The binder covers a surface made mostly of loops, where leucine and phenylalanine side chains lie among acidic residues. This surface belongs to the target, the delta subunit of coenzyme F420-reducing hydrogenase from Methanomicrobiales.

Target sequence: MDGLFPEIIIAGVGNELFGDDGFGPVVIRALADYELPDNVKAMDVGLGGPHLIFSMLDPEVTKKLIIVDAMDFGGKPGDVTKIPADLLPEGRGERYMDAHSGNLLDPIGRLKGKMDIVIIGCQPGYIPAPDSEDFALELSPEVQGAVPKTVTVILQELES

Starting 81-residue minibinder: NERLKRVLRRFVRIAKRRRVSPRARDVMLGVFIGVMRDPDEDALAKLEKNPEKWMDKIIEMAGKLPPVEAAEAVLEEIRNA

Predicted starting complex, target first:
Amino acid sequence: MDGLFPEIIIAGVGNELFGDDGFGPVVIRALADYELPDNVKAMDVGLGGPHLIFSMLDPEVTKKLIIVDAMDFGGKPGDVTKIPADLLPEGRGERYMDAHSGNLLDPIGRLKGKMDIVIIGCQPGYIPAPDSEDFALELSPEVQGAVPKTVTVILQELES
Amino acid sequence: NERLKRVLRRFVRIAKRRRVSPRARDVMLGVFIGVMRDPDEDALAKLEKNPEKWMDKIIEMAGKLPPVEAAEAVLEEIRNA
Repeated sequence: MDGLFPEIIIAGVGNELFGDDGFGPVVIRALADYELPDNVKAMDVGLGGPHLIFSMLDPEVTKKLIIVDAMDFGGKPGDVTKIPADLLPEGRGERYMDAHSGNLLDPIGRLKGKMDIVIIGCQPGYIPAPDSEDFALELSPEVQGAVPKTVTVILQELES
Repeated sequence: NERLKRVLRRFVRIAKRRRVSPRARDVMLGVFIGVMRDPDEDALAKLEKNPEKWMDKIIEMAGKLPPVEAAEAVLEEIRNA
């Protein structure tokens, strides 16, 4: 790798203790079965939030950030779509990224215009309420089924 | 894993009762994610046996380290206890 920082970061966002909110981390784990190019780093961001992402990037080297997350875009559970970062509401990150972490969209907003940001979102079927004692340690069948096609979308995105 | 969920629910109730900070709650969740990803029945048993002790440690480390490092430090201490 040229220098200490990757040219492309794939960040899996979410919390595996809360059902379909674990989609991002599960996709990152699935990517471990693939040989990624040397300029690409896949990372599970669930606990670390935006600070973990920023620790692994340099705006002079890192040109692309692919965010993988469960997102309510009005689709059917397990639907996968690419969402341009400029469509994300400013200051409303917790609704889209992770109710259990800090606001990811404010720090990501600082990166708009400095690099290519693509969000690959999967429509969740079930996410327990944030302060619920109703934990779900597995993805719903529909969202689990979306993992392989999301890997395909990611690999295609790396070729562009 | 029903045991992990049961122990986690107990910690969530303690966290609510003690009104722990959002940061300490994140560290707590990180410890349980660590146990889930690298299953460790001995660590889970220690968490279940002394939940107030480990909540104290979670709060302490949340005040000293970033959340990922704090959760890793707590989990390491549990495994070595």

All structures and binding effects here are computed, not measured, and may be mistaken. Each mutant is built from and compared with the incumbent, the best design so far. Mutations are always in the binder, and target residues are labelled as such.

## Mutant 1

Q: Val68, in helix 5, rests against target Leu47. What does Val68Trp do?

A: Predicted binding is stronger, and this mutant becomes the incumbent. Trp68 keeps that contact and also reaches target Asp44, hydrogen-bonding to its backbone. The large indole probably spans a gap that valine cannot.

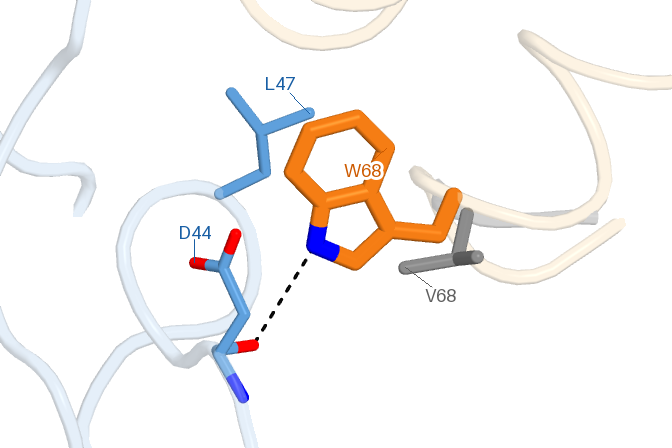
Val68Trp beside target Asp44 and Leu47, with the old side chain gray, the new one orange and target residues blue. Throughout, dashed lines are the polar contacts of just the one model drawn; some don't hold up in repeat predictions, and the text doesn't count them.

## Mutant 2

Q: Lys5, in helix 1, touches target Leu137 and Phe135, hydrogen-bonding to the latter's backbone. Trp68 meets target Asp44 and Leu47. How do Lys5Trp and Trp68Thr fare together?

A: The pair is computed to be highly unfavorable. No reliable pose emerges, so neither mutation can be singled out.

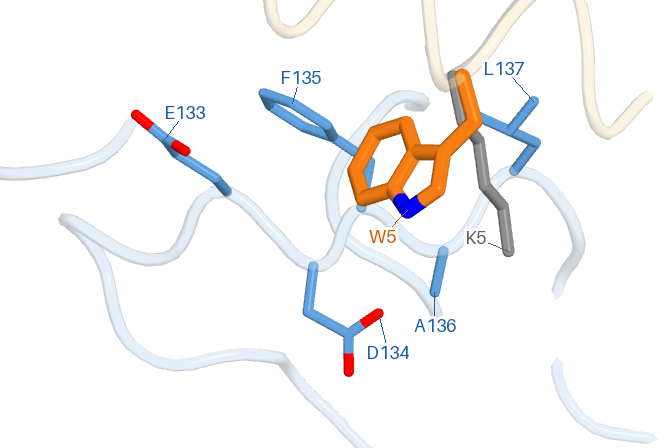
Lys5Trp with target residues Glu133 through Leu137.

## Mutant 3

Q: Met36, in helix 2, lies against target Glu16 and Leu137. What follows from Met36Tyr?

A: Predicted binding is much weaker, and the binder cannot be placed with confidence. A rigid, hydroxyl-bearing ring may fit poorly where flexible methionine sits.

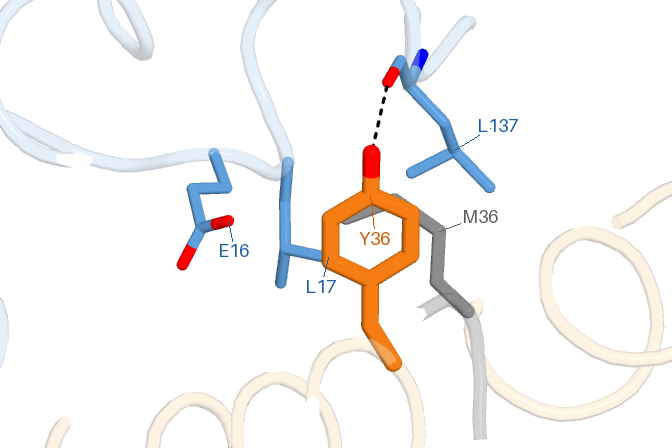
Met36Tyr near target Glu16, Leu17 and Leu137.

## Mutant 4

Q: Asp26, in helix 2, grazes target Leu47, while Trp68 engages target Asp44 and Leu47. What about Asp26Glu with Trp68Val?

A: This combination is computed to be unfavorable. Glu26 stays peripheral, and Val68 retains only target Leu47. Losing target Asp44 is the likely cost, mirroring mutant 1.

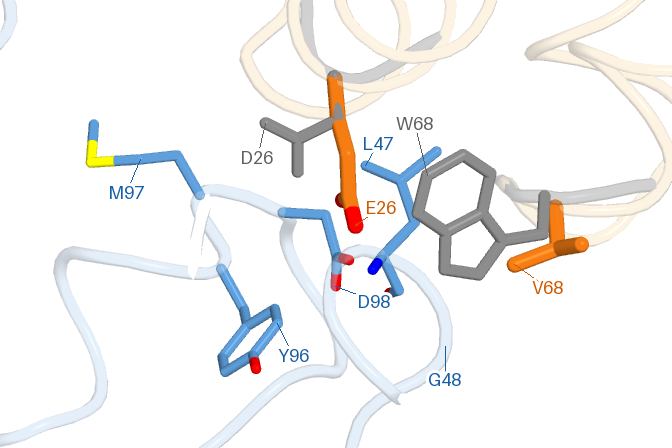
Trp68Val and Asp26Glu with target Leu47, Gly48 and Tyr96 through Asp98.

## Mutant 5

Q: Asp26 and helix 5's Pro67 each brush target Leu47. How does the design respond to Asp26Ile and Pro67Val?

A: Predicted binding weakens. Binder Ile26 and Ile33 settle against target Leu47, but Val67 has no lasting contact and Trp68 loses target Asp44. Replacing proline may shift the neighboring tryptophan, though the mutations are not separated.

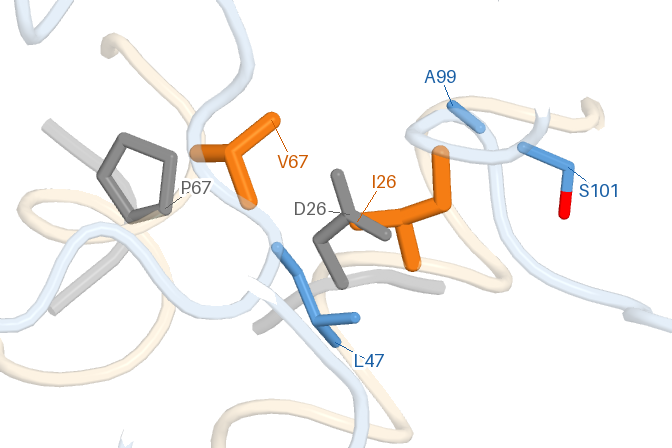
Asp26Ile and Pro67Val with target Leu47, Ala99 and Ser101.

## Mutant 6

Q: Ile33, in helix 2, sits on target Leu17. What is the effect of Ile33Glu?

A: It is computed to be unfavorable. Glu33 only skims target Gly14 through Leu17, while backbone hydrogen bonds elsewhere are both gained and lost. A carboxylate probably suits this leucine less than a hydrocarbon does.

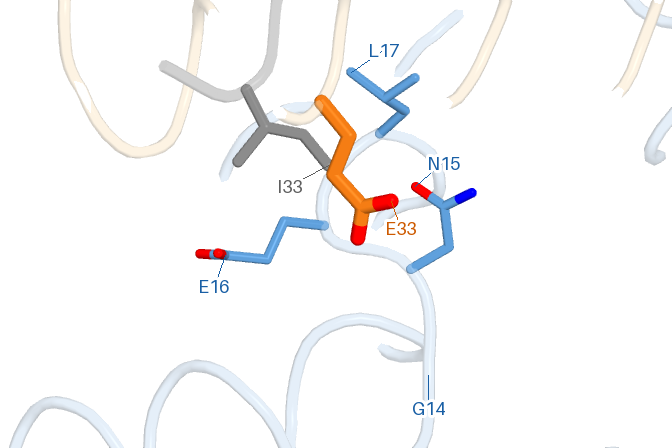
Ile33Glu beside target Gly14, Asn15, Glu16 and Leu17.

## Mutant 7

Q: Met36 contacts target Glu16 and Leu137. How does Met36Phe compare?

A: Predicted binding is weaker. Phe36 keeps both partners, so contacts alone explain little. Together with the tyrosine result, this suggests that the site prefers a flexible chain to a ring.

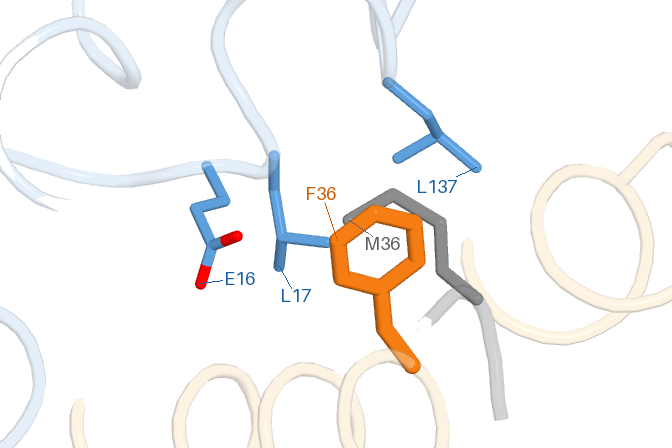
Met36Phe with target Glu16, Leu17 and Leu137.

## Mutant 8

Q: Arg9, in helix 1, lies along target Glu133 and hydrogen-bonds to its backbone. What happens with Arg9Met?

A: The mutation is computed to be unfavorable. Met9 hardly reaches that glutamate, and binder Trp68 loses target Asp44. Methionine's side chain cannot donate the hydrogen bond, which likely matters.

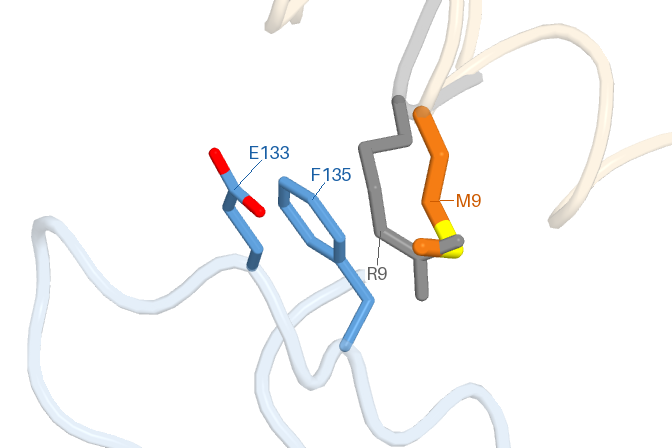
Arg9Met near target Glu133 and Phe135.

## Mutant 9

Q: Arg13, in helix 1, forms a salt bridge with target Glu133, and Asp26 lightly touches target Leu47. What do Arg13Lys and Asp26Ser do?

A: Predicted binding is far weaker, with no dependable pose to interpret. Lysine keeps the charge but may miss arginine's geometry; the serine could also be responsible.

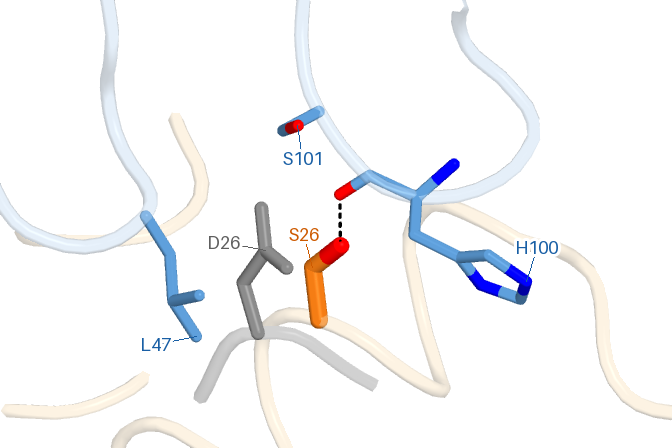
Asp26Ser with target Leu47, His100 and Ser101.

## Mutant 10

Q: Val12, in helix 1, contacts target Phe135, and Leu29, in helix 2, contacts target Leu17. What comes of Val12Thr plus Leu29Tyr?

A: Predicted binding is much stronger, and both join Trp68 in the new incumbent. Tyr29 covers target Leu17 and Phe18, Thr12 only grazes target Phe135, and binder Lys16 gains a hydrogen bond to the backbone of target Asp131. The ring's wider coverage plausibly helps, but the gain belongs to the pair.

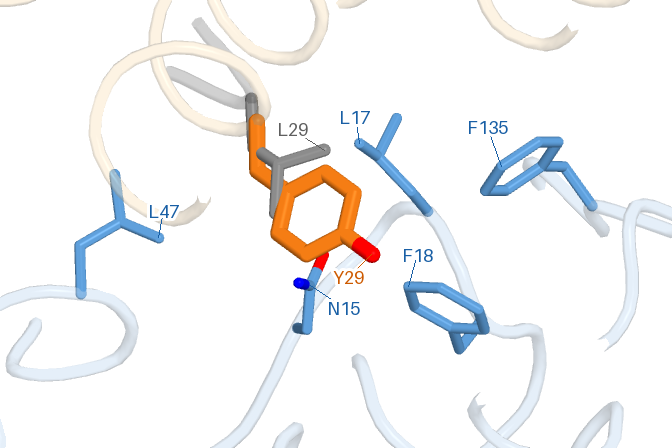
Leu29Tyr among target Asn15, Leu17, Phe18, Leu47 and Phe135.

## Mutant 11

Q: Tyr29 spans target Leu17 and Phe18, while Glu48, in helix 3, has no stable target contact. How do Tyr29Leu and Glu48Asp fare?

A: They are computed to be unfavorable. Leu29 loses target Phe18, and Asp48 remains off the interface. This supports a role for tyrosine, although an indirect effect of Glu48Asp is possible.

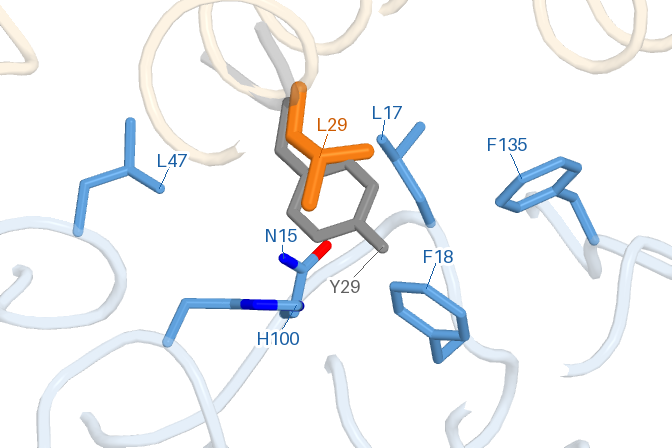
Tyr29Leu with target residues including Leu17, Phe18 and Phe135.

## Mutant 12

Q: Ile33 meets target Leu17, and Met36 meets target Glu16 and Leu137. What results from Ile33Glu with Met36Leu?

A: Weaker binding is predicted. Leu36 keeps methionine's partners. Glu33 touches target Asn15 and hydrogen-bonds to the backbone of target Glu16, but sits near that residue's negative charge. Repulsion and the lost leucine contact may outweigh the new bond.

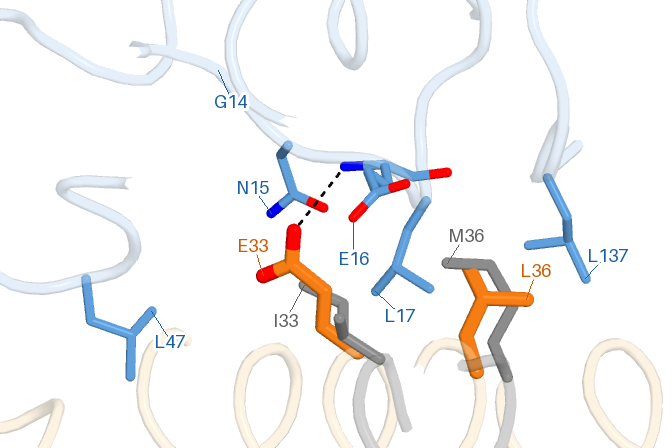
Ile33Glu and Met36Leu with target Gly14 through Leu17, Leu47 and Leu137.

## Mutant 13

Q: Lys5 engages target Phe135 and Leu137, while Leu8, also in helix 1, touches target Leu17 and Phe135. What about Lys5Arg and Leu8Tyr?

A: The pair is computed to be strongly unfavorable. Arg5 gains a salt bridge with target Asp134 but leaves target Leu137, and Tyr8 keeps leucine's partners. Binder Arg9 loses its hydrogen bond and its contact with target Phe135. Added bulk may unseat helix 1 from this loop.

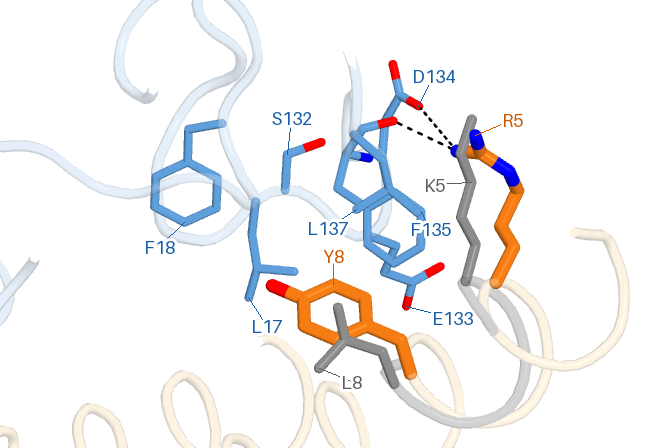
Leu8Tyr and Lys5Arg with target Leu17, Phe18, Ser132 through Phe135, and Leu137.

## Mutant 14

Q: Arg9 contacts target Glu133 and Phe135. Arg37, in helix 2, forms salt bridges with target Glu16 and Asp44, close to target Arg29. What do Arg9Val and Arg37Met change?

A: Predicted binding is weaker. Val9 keeps both neighbors without the backbone hydrogen bond, and Met37 rests on target Arg29 without either salt bridge. These polar losses probably outweigh any relief from like-charge repulsion.

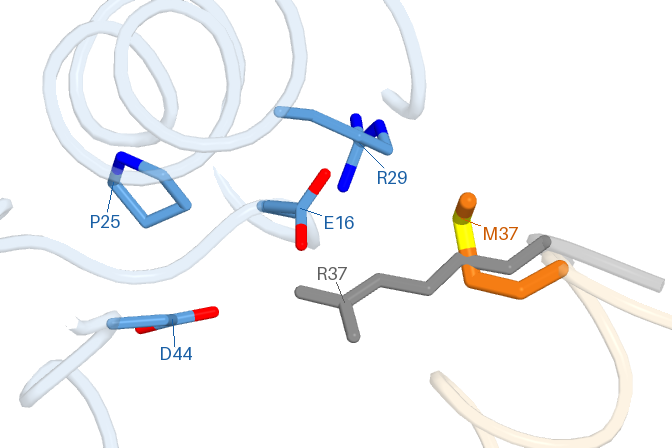
Arg37Met with target Glu16, Pro25, Arg29 and Asp44.

## Mutant 15

Q: In this incumbent, Trp68 contacts only target Leu47, and Ala71, also in helix 5, has no steady partner. How do Trp68Val and Ala71Val compare?

A: Predicted binding is essentially unchanged, so the incumbent stays. Val68 brushes target Leu47, Gly48 and Leu52, and Val71 just reaches target Leu47. The two valines may compensate for the indole, or tryptophan may matter less without target Asp44.

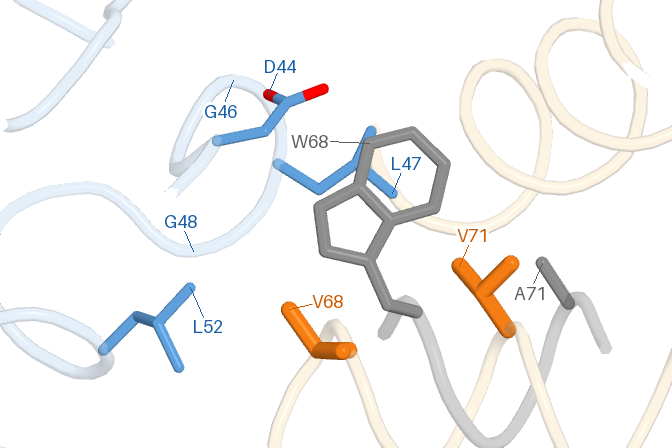
Trp68Val and Ala71Val with target Asp44, Gly46, Leu47, Gly48 and Leu52.

## Mutant 16

Q: Ile33 lies on target Leu17, and Trp68 on target Leu47. What happens with Ile33Met and Trp68Val?

A: Much weaker binding is predicted. Met33 touches both leucines, while Val68 leaves target Leu47 and only skims target Gly48 and Leu52. Helix 5 may lose its hold, but the contacts do not explain so large a drop.

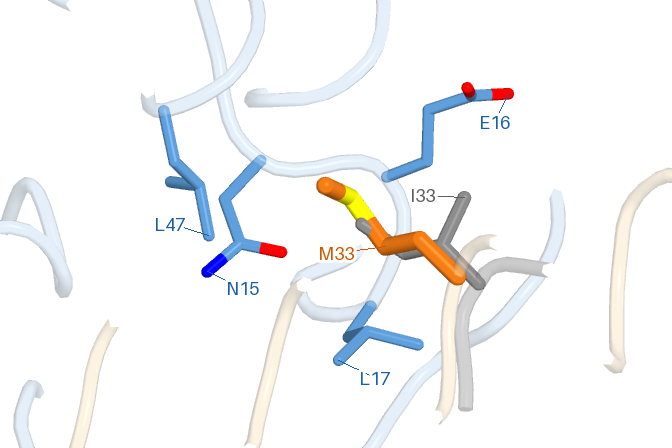
Ile33Met with target Asn15, Glu16, Leu17 and Leu47.

## The overall best design

The best design carries Val12Thr, Leu29Tyr and Val68Trp, and its predicted binding is much stronger than the starting design's.

Final sequence: NERLKRVLRRFTRIAKRRRVSPRARDVMYGVFIGVMRDPDEDALAKLEKNPEKWMDKIIEMAGKLPPWEAAEAVLEEIRNA

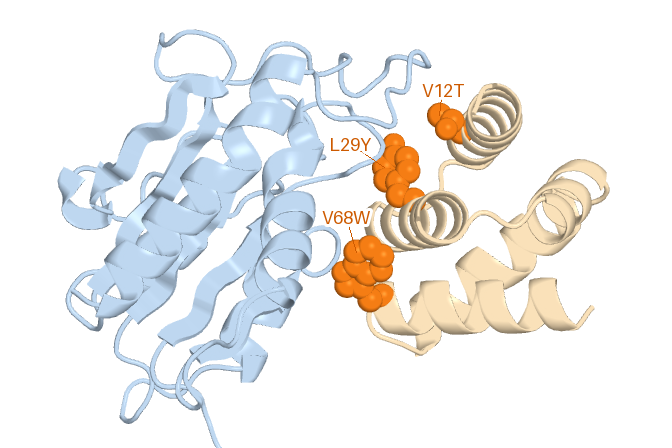
The final complex, with the target pale blue, the binder pale orange and side chains that differ from the start as orange spheres.

The predictions favor a hydrophobic center, with binder Leu8 and Ile33 on target Leu17, aromatic Tyr29 extending to target Phe18, and flexible Met36 against target Glu16 and Leu137. Thr12 accompanies Tyr29 but is never tested alone. Helix 5 appears to need nonpolar bulk at target Leu47, supplied by Trp68 or comparably by valines at 68 and 71.

Around that center, the predictions favor long, positively charged side chains. Binder Lys5, Arg9 and Lys16 hydrogen-bond to the target backbone at Phe135, Glu133 and Asp131, respectively. Binder Arg13 pairs with target Glu133, and binder Arg37 with target Glu16 and Asp44. In the binder, the predictions argue against a negative charge at 33, an aromatic ring at 36, enlarging 5 and 8 together, or trading the interface arginines for nonpolar residues.